The target was a bacterial DUF2470 domain-containing protein: MAAYERLTAMNGEEAVRLAASYLKERIPLEVVAEDDHSVTLSGGDGTVTISAHSHGMETAVSVTTDQLRTSRIDIEAQHYLNQLPYQPGDKQRR

The starting nanobody, numbered sequentially along its chain, was: EVQLVESGGGVVQPGGSLRLSCAASGSISIINSMAWYRQAPGKQRELVALILEGDITWSADSVKGRFTISRVNAKDTVYLQMNSLRPEDTALYYCYMIEGRDDELLHYWGQGTLVTVSS

Predicted complex (target, then binder):
């Protein structure tokens, strides 16, 4: 089971919805659970949960999967997080 | 190294339209996102619109329905179509790109193009 996180300038609820759209376009996945701060997608390639929570004035977007870091789900989830916009001045280590 | 150059800014009346362009040059990773930020006088820079690989887009509530970000896949140019412009849209608009490779994220900013909405 793998986990990833990024800080972003986006509103968390919107970042979660955008993640679902991004992943579904690339991997056959269906929404199996959803609330205001998270969504869980599942399909033949595995299960992924995207969630968001406030971190002071920034939003943290977290992704967990039931797969290994080399799986297609994990690779695409990391690609999504790497495309999220930062606030100006954010550290690269995110 | 990536360079971003904005164009298309200018002076327009309220209710008018403008299209901003951002041309990217250099070695660009296939996996990248591009965005428009704006900075009004005396304000902090704010995210306005975002386009991810695969043409998946997002825009801030303040401009939703009025501004549209787009690009052609495999092109080095992103656009911001701005309709129904209001005086409060007056700002310096910056093109922004983030590309992920390895564990390092690379950030690029354009120089900005000025949009003035006034009577």
């Amino acid at each position: 089971m793998a986990a990833y996180e990024r800080l972003t300038a986006m509103n968390g609820e919107e970042a979660v919805r955008l993640a679902a759209s991004y992943l579904k376009e690339r991997i056959p996945l269906e929404v199996v659970a959803e609330d205001d701060h998270s969504v869980t997608l599942s399909g033949g390639d595995g299960t992924v949960t995207i969630s968001a929570h406030s971190h002071g004035m920034e939003t943290a977007v977290s992704v967990t999967t039931d797969q290994l870091r080399t799986s297609r789900i994990d690779i695409e989830a990391q690609h999504y997080l790497n495309q999220l916009p930062y606030q100006p001045g954010d550290k690269q280590r995110r | 190294e990536v360079q971003l150059v904005e164009s298309g800014g200018g002076v327009v009346q309220p209710g008018g339209s403008l299209r901003l362009s951002c041309a990217a040059s250099g070695s660009i990773s296939i996996i990248n996102s591009m965005a428009w930020y704006r900075q009004a006088p005396g304000k902090q820079r704010e995210l306005v619109a975002l386009i991810l690989e695969g043409d998946i887009t997002w825009s801030a509530d303040s401009v939703k329905g009025r501004f549209t970000i787009s690009r052609v896949n495999a092109k080095d140019t992103v656009y911001l179509q701005m309709n129904s412009l209001r005086p409060e849209d007056t700002a310096l608009y910056y093109c922004y790109m983030i590309e992920g490779r390895d564990d390092e994220l690379l950030h690029y900013w354009g120089q900005g193009t000025l949009v003035t909405v006034s009577s």

All structures here were computer models, and the effects on binding were predicted from them rather than measured.

We began in the binder's CDR1 with N32F/S33N. Asn32 grazed the target's Gln83, while Ser33 packed against it and hydrogen-bonded to its backbone. The pair was predicted to destabilize the complex severely. Phe32 reached target His79 and Gln83, and Asn33 kept the bond but lost the packing. Position 33 may need a small side chain, though either edit could have been responsible.

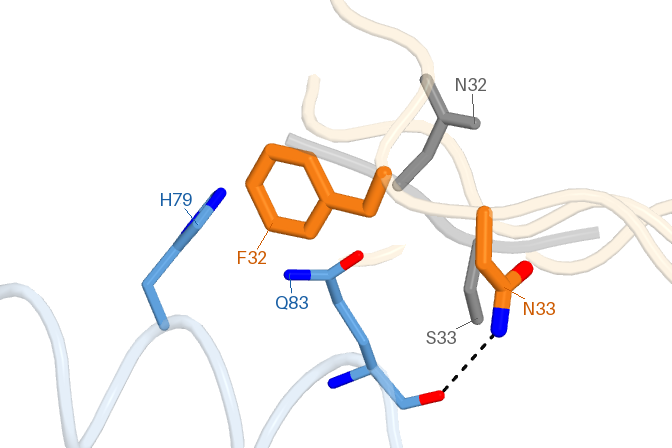
N32F/S33N beside target His79 and Gln83, with old side chains in gray, new ones in orange and target residues in blue. Each close-up shows one of several predicted models, with close polar atoms joined by dashes; some don't hold up in repeat predictions, and the text doesn't count them.

Next came E104L/L105H in CDR3. Glu104 brushed target Gln92, while Leu105 packed on Asn82 and bonded to Gln92 through its own backbone. Expected affinity was about unchanged. Leu104 found no steady partner, and His105 traded the Gln92 bond for one to Asn82, perhaps an even exchange.

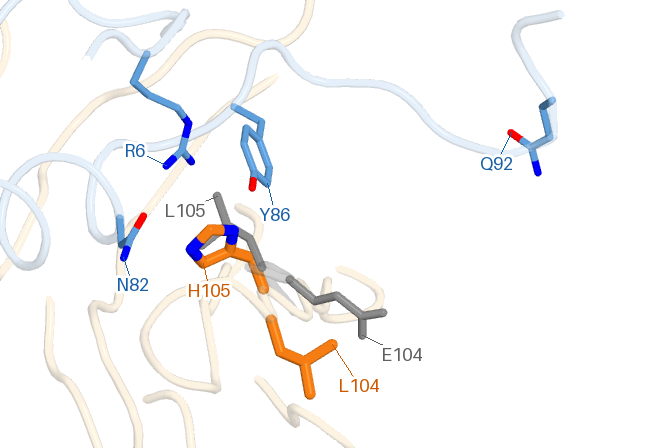
E104L/L105H with target Asn82, Tyr86 and Gln92.

N32L/D102E replaced the lightly engaged Asn32 and a CDR3 aspartate with no steady contact. This candidate was predicted to boost binding, and it became the parent sequence. Leu32 packed on target Asn82, while Glu102 stayed unengaged. The added packing was a plausible cause, although neither edit was tried alone.

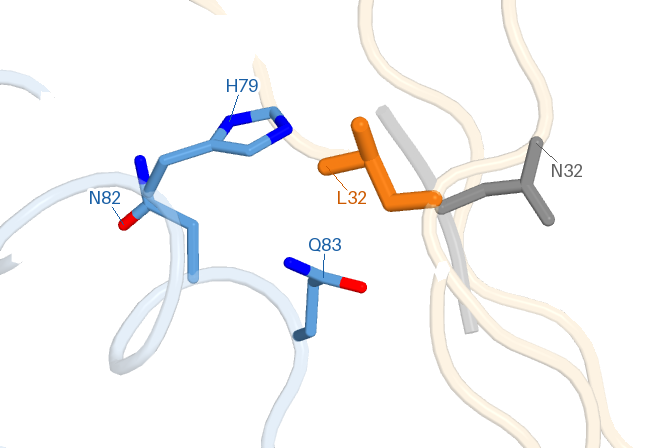
N32L near target His79, Asn82 and Gln83.

Also in CDR3, H107Q changed a histidine that lay against target Tyr86. The edit was expected to enhance affinity and was carried forward. Gln107 preserved that packing and added a hydrogen bond to the backbone of target Asp90. Its flexible amide probably suited this loop better than a rigid ring.

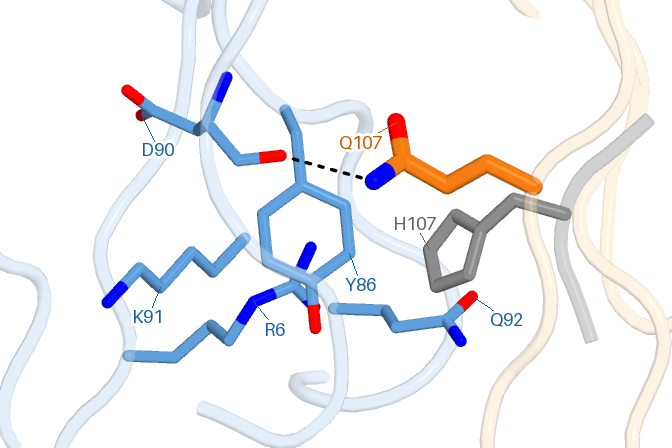
H107Q with target Tyr86, Asp90, Lys91 and Gln92.

Next door, L106E put a charge in place of a leucine that only skimmed target Gln92. Predicted binding hardly moved, so the parent sequence stayed. Glu106 made no lasting contact, suggesting that this position contributed little.

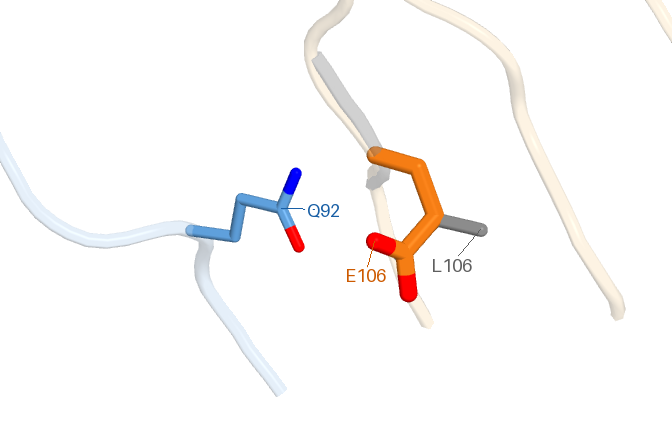
L106E near target Gln92.

I56K/Y96I spanned two loops. In CDR2, Ile56 packed on target Tyr22 and Glu25; in CDR3, Tyr96 packed on Pro85 and hydrogen-bonded to the Tyr86 backbone. The complex was predicted to be about as stable as before. Lys56 formed a salt bridge with Glu25 and a hydrogen bond to Ser21, while Ile96 held Pro85 but lost the bond. Gains and losses may have cancelled.

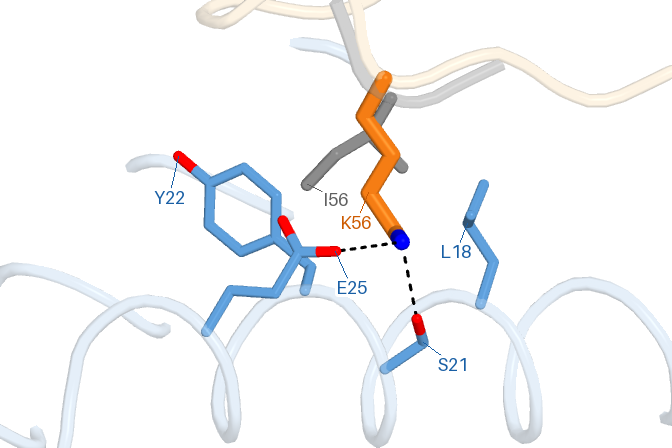
I56K with target Leu18, Ser21, Tyr22 and Glu25.

E53F/W58L altered two well-connected CDR2 residues. Glu53 formed a salt bridge with target Arg26 and engaged His79 and Gln83, while Trp58 covered Met10, Glu14 and Leu18. Together the edits were expected to reduce affinity. Leu58 kept the tryptophan's partners, but Phe53 retained only a backbone bond to Gln83. An aromatic ring may have fitted poorly in that polar spot, though its effect was not isolated.

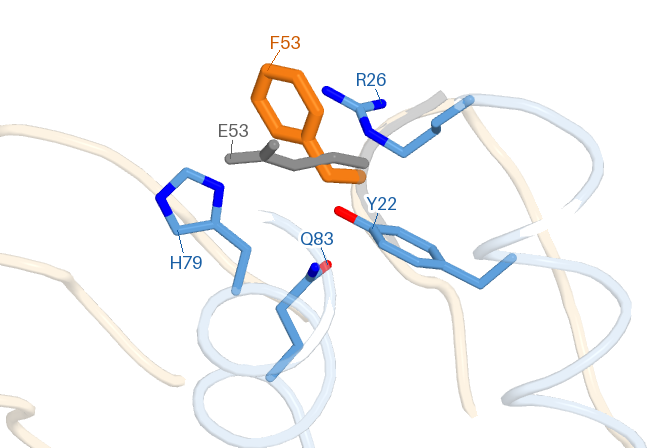
E53F with target Tyr22, Arg26, His79 and Gln83.

L52M/W58G removed that same tryptophan side chain and replaced Leu52, which sat against target Leu18, Tyr22, Tyr80 and Gln83. This pair was predicted to stabilize the complex, giving us a new parent sequence. Met52 kept those partners except Tyr80, and Gly58 only grazed the target. Elsewhere, binder Gln44, Leu47 and Leu50 gained packing on target Met57, Ala9 and Met10, respectively, and a like-charge clash between binder Asp61 and target Glu14 disappeared. Shedding bulk may have let the binder settle differently, though methionine could also have helped.

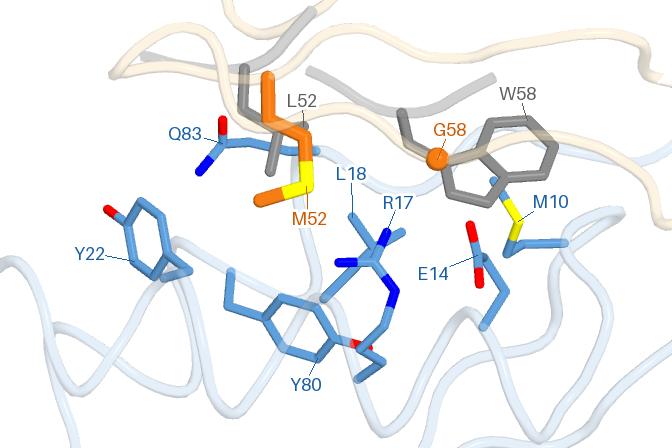
L52M/W58G with target Met10, Glu14, Leu18, Tyr22 and Gln83.

In L32Y/G54K, the outgoing CDR1 leucine packed on target Asn82, and the CDR2 glycine lay at the edge of Glu25. No real change in affinity was expected. Tyr32 added contact with His79 and Lys54 packed on Glu25, but the lysine also approached positively charged Arg26, which lost its salt bridge to binder Glu53. Repulsion may have offset the extra packing.

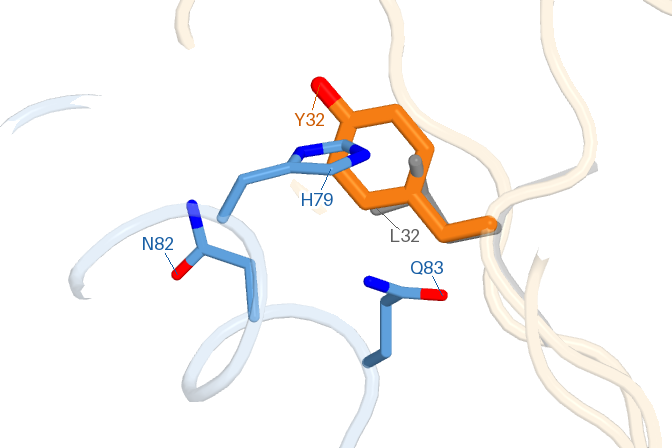
L32Y with target His79, Asn82 and Gln83.

Y96D returned to the CDR3 tyrosine that rested on target Pro85 and bonded to the Tyr86 backbone. It was predicted to diminish binding sharply. Asp96 scarcely reached Pro85, and binder Leu105 lost its hold on target Gln92. Since isoleucine had been tolerated here alongside I56K, the likely trouble was a short, charged group replacing nonpolar cover on the proline.

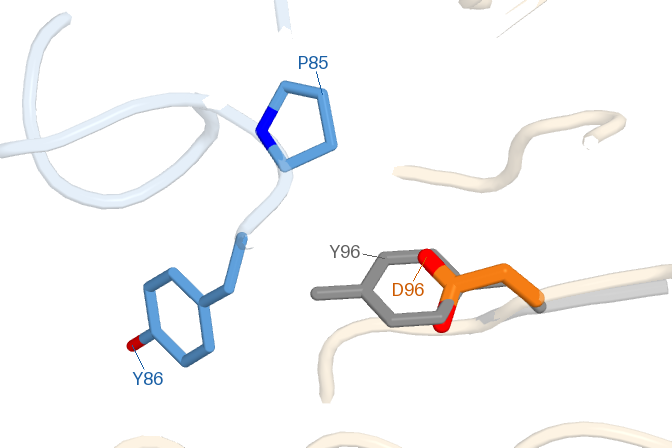
Y96D with target Pro85 and Tyr86.

Further along CDR3, D103Q/L105T replaced an aspartate that brushed target Gln92 and a leucine that engaged both Asn82 and Gln92. Predicted stability stayed much the same. Thr105 still packed on Asn82, but neither new residue held Gln92, and binder Gln107 lost its bond to Asp90. Those contacts seemed individually dispensable.

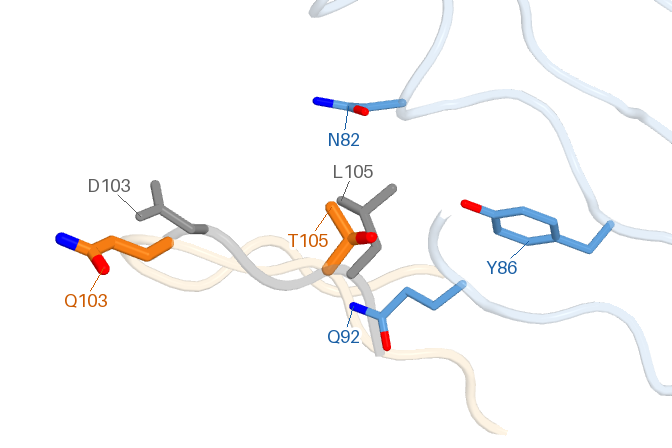
D103Q/L105T with target Asn82, Tyr86 and Gln92.

Back in CDR2, T57I/G58D changed a threonine whose backbone bonded to target Arg17 and the glycine lying lightly over Glu14 and its neighbors. A large reduction in affinity was expected. Ile57 lost the Arg17 bond, and both Asp58 and binder Asp61 sat close to the negatively charged Glu14, which lost its bond to the backbone of binder Ser59. Repulsion was a likely contributor, though the isoleucine may have shared the blame.

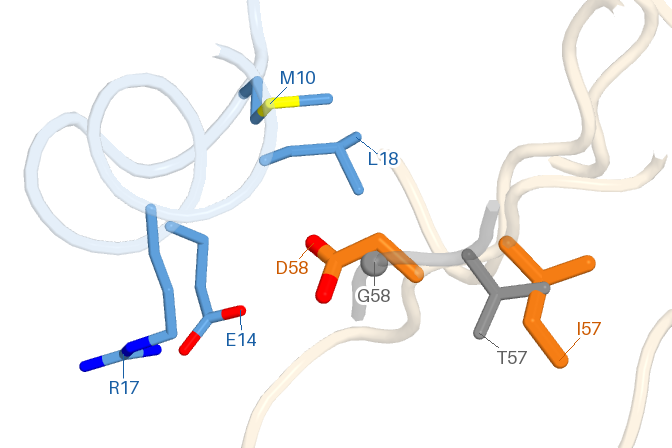
T57I/G58D with target Met10, Glu14, Arg17 and Leu18.

E53I/Q107H replaced the glutamate that engaged target Arg26, His79 and Gln83, and the glutamine that touched Tyr86 and bonded to Asp90. Binding was predicted to remain about level. Ile53 held only Gln83 and His107 only Tyr86, while binder Arg45 gained a backbone bond to target Gln87 and Met52 reached Tyr80. Those shifts may have compensated; in any case, the Arg26 salt bridge did not appear essential.

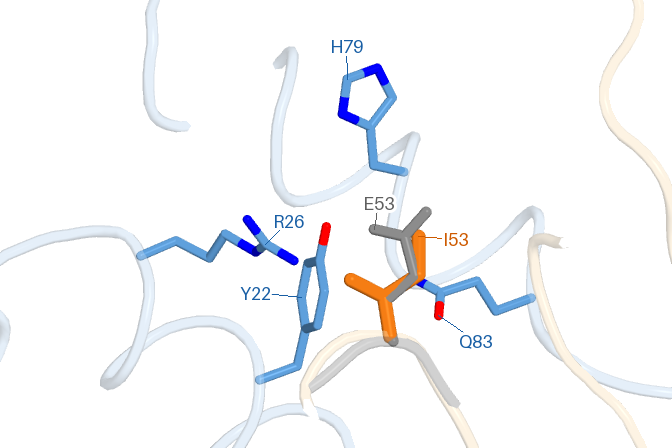
E53I with target Tyr22, Arg26, His79 and Gln83.

I98A shortened a CDR3 side chain that packed on target Tyr86. The prediction was that this would destabilize the complex. Ala98 had no steady contact, and binder Gln107 lost its Asp90 bond as well. Isoleucine's bulk probably helped seat CDR3 against this target loop.

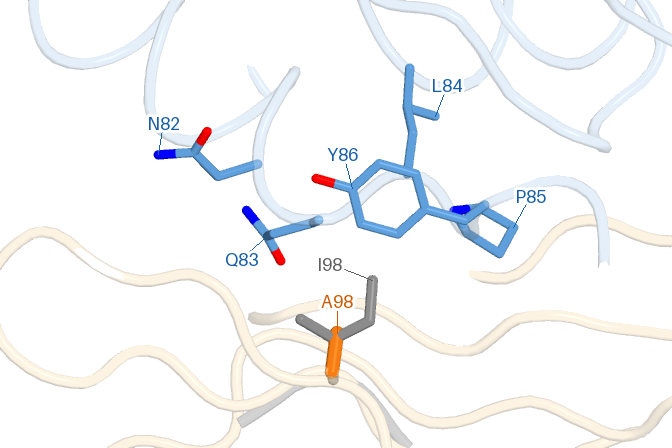
I98A beside the target stretch from Asn82 to Tyr86.

I56L/Q107H changed the CDR2 isoleucine resting on target Ser21 and Tyr22, and again replaced the glutamine bonded to Asp90. Expected affinity was essentially unaltered. Leu56 extended its packing to Glu25, His107 lost the Asp90 bond, and the Arg45 and Met52 contacts seen with E53I/Q107H reappeared. Glutamine's earlier advantage may have been masked, or may have depended on the surrounding sequence.

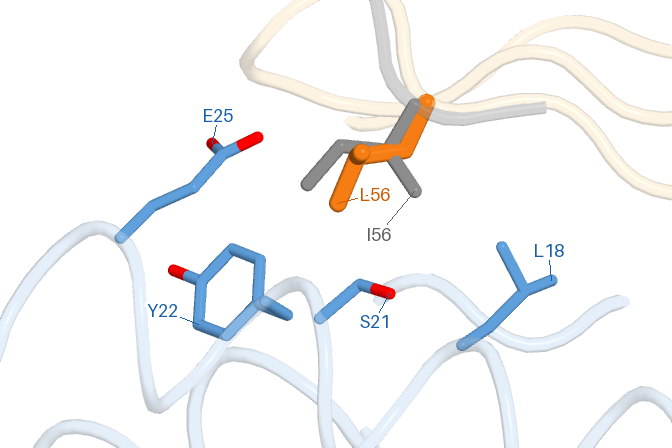
I56L with target Leu18, Ser21, Tyr22 and Glu25.

S59N edited the CDR2 serine whose backbone bonded to target Glu14. Its predicted effect on binding was negligible. Asn59 kept that bond and added another backbone bond, to target Asn11; the contacts did not explain why this brought no benefit.

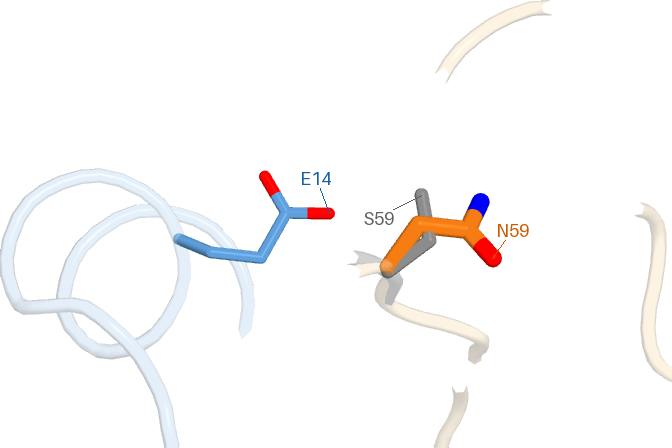
S59N near target Glu14.

The best design overall therefore carried N32L/L52M/W58G/D102E/H107Q. It was expected to enhance affinity greatly over the starting nanobody, and its interface was modelled with confidence.

Its sequence was: EVQLVESGGGVVQPGGSLRLSCAASGSISIILSMAWYRQAPGKQRELVALIMEGDITGSADSVKGRFTISRVNAKDTVYLQMNSLRPEDTALYYCYMIEGREDELLQYWGQGTLVTVSS

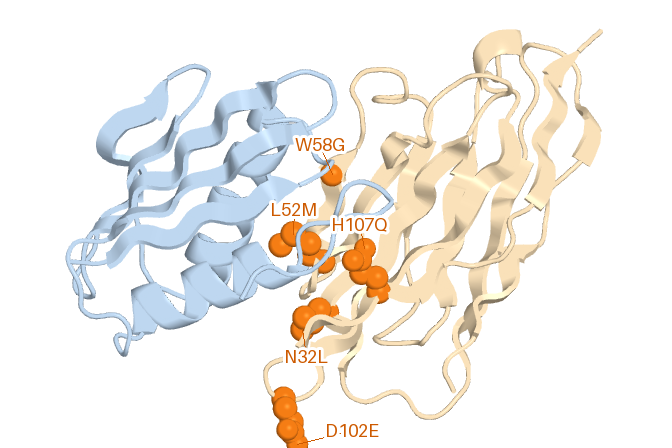
The whole final complex, with the target in pale blue, the binder in pale orange and side chains that differ from the start as orange spheres.

So what did this target want? The predictions favored nonpolar cover for its Pro85, Tyr86 and Pro88, supplied by binder Tyr96 and Ile98 along with framework Tyr37, Leu47 and Trp109. Aspartate at 96 and alanine at 98 were each unfavorable alone, while glutamine at 107, able to reach the target backbone, was favorable when introduced alone.

Along the target's helices, the favored combination was leucine at binder position 32 against Asn82, a small serine at 33 against Gln83, methionine at 52 against Leu18 and Tyr22, and glycine at 58. Glutamate at 53 complemented target Arg26 but was not indispensable. Binder positions 56, 59 and 103 to 106 tolerated the edits tried. Above all, the predictions argued against stripping the packing from Pro85 and Tyr86 and, less cleanly, against bringing negative charge up to the target's Glu14.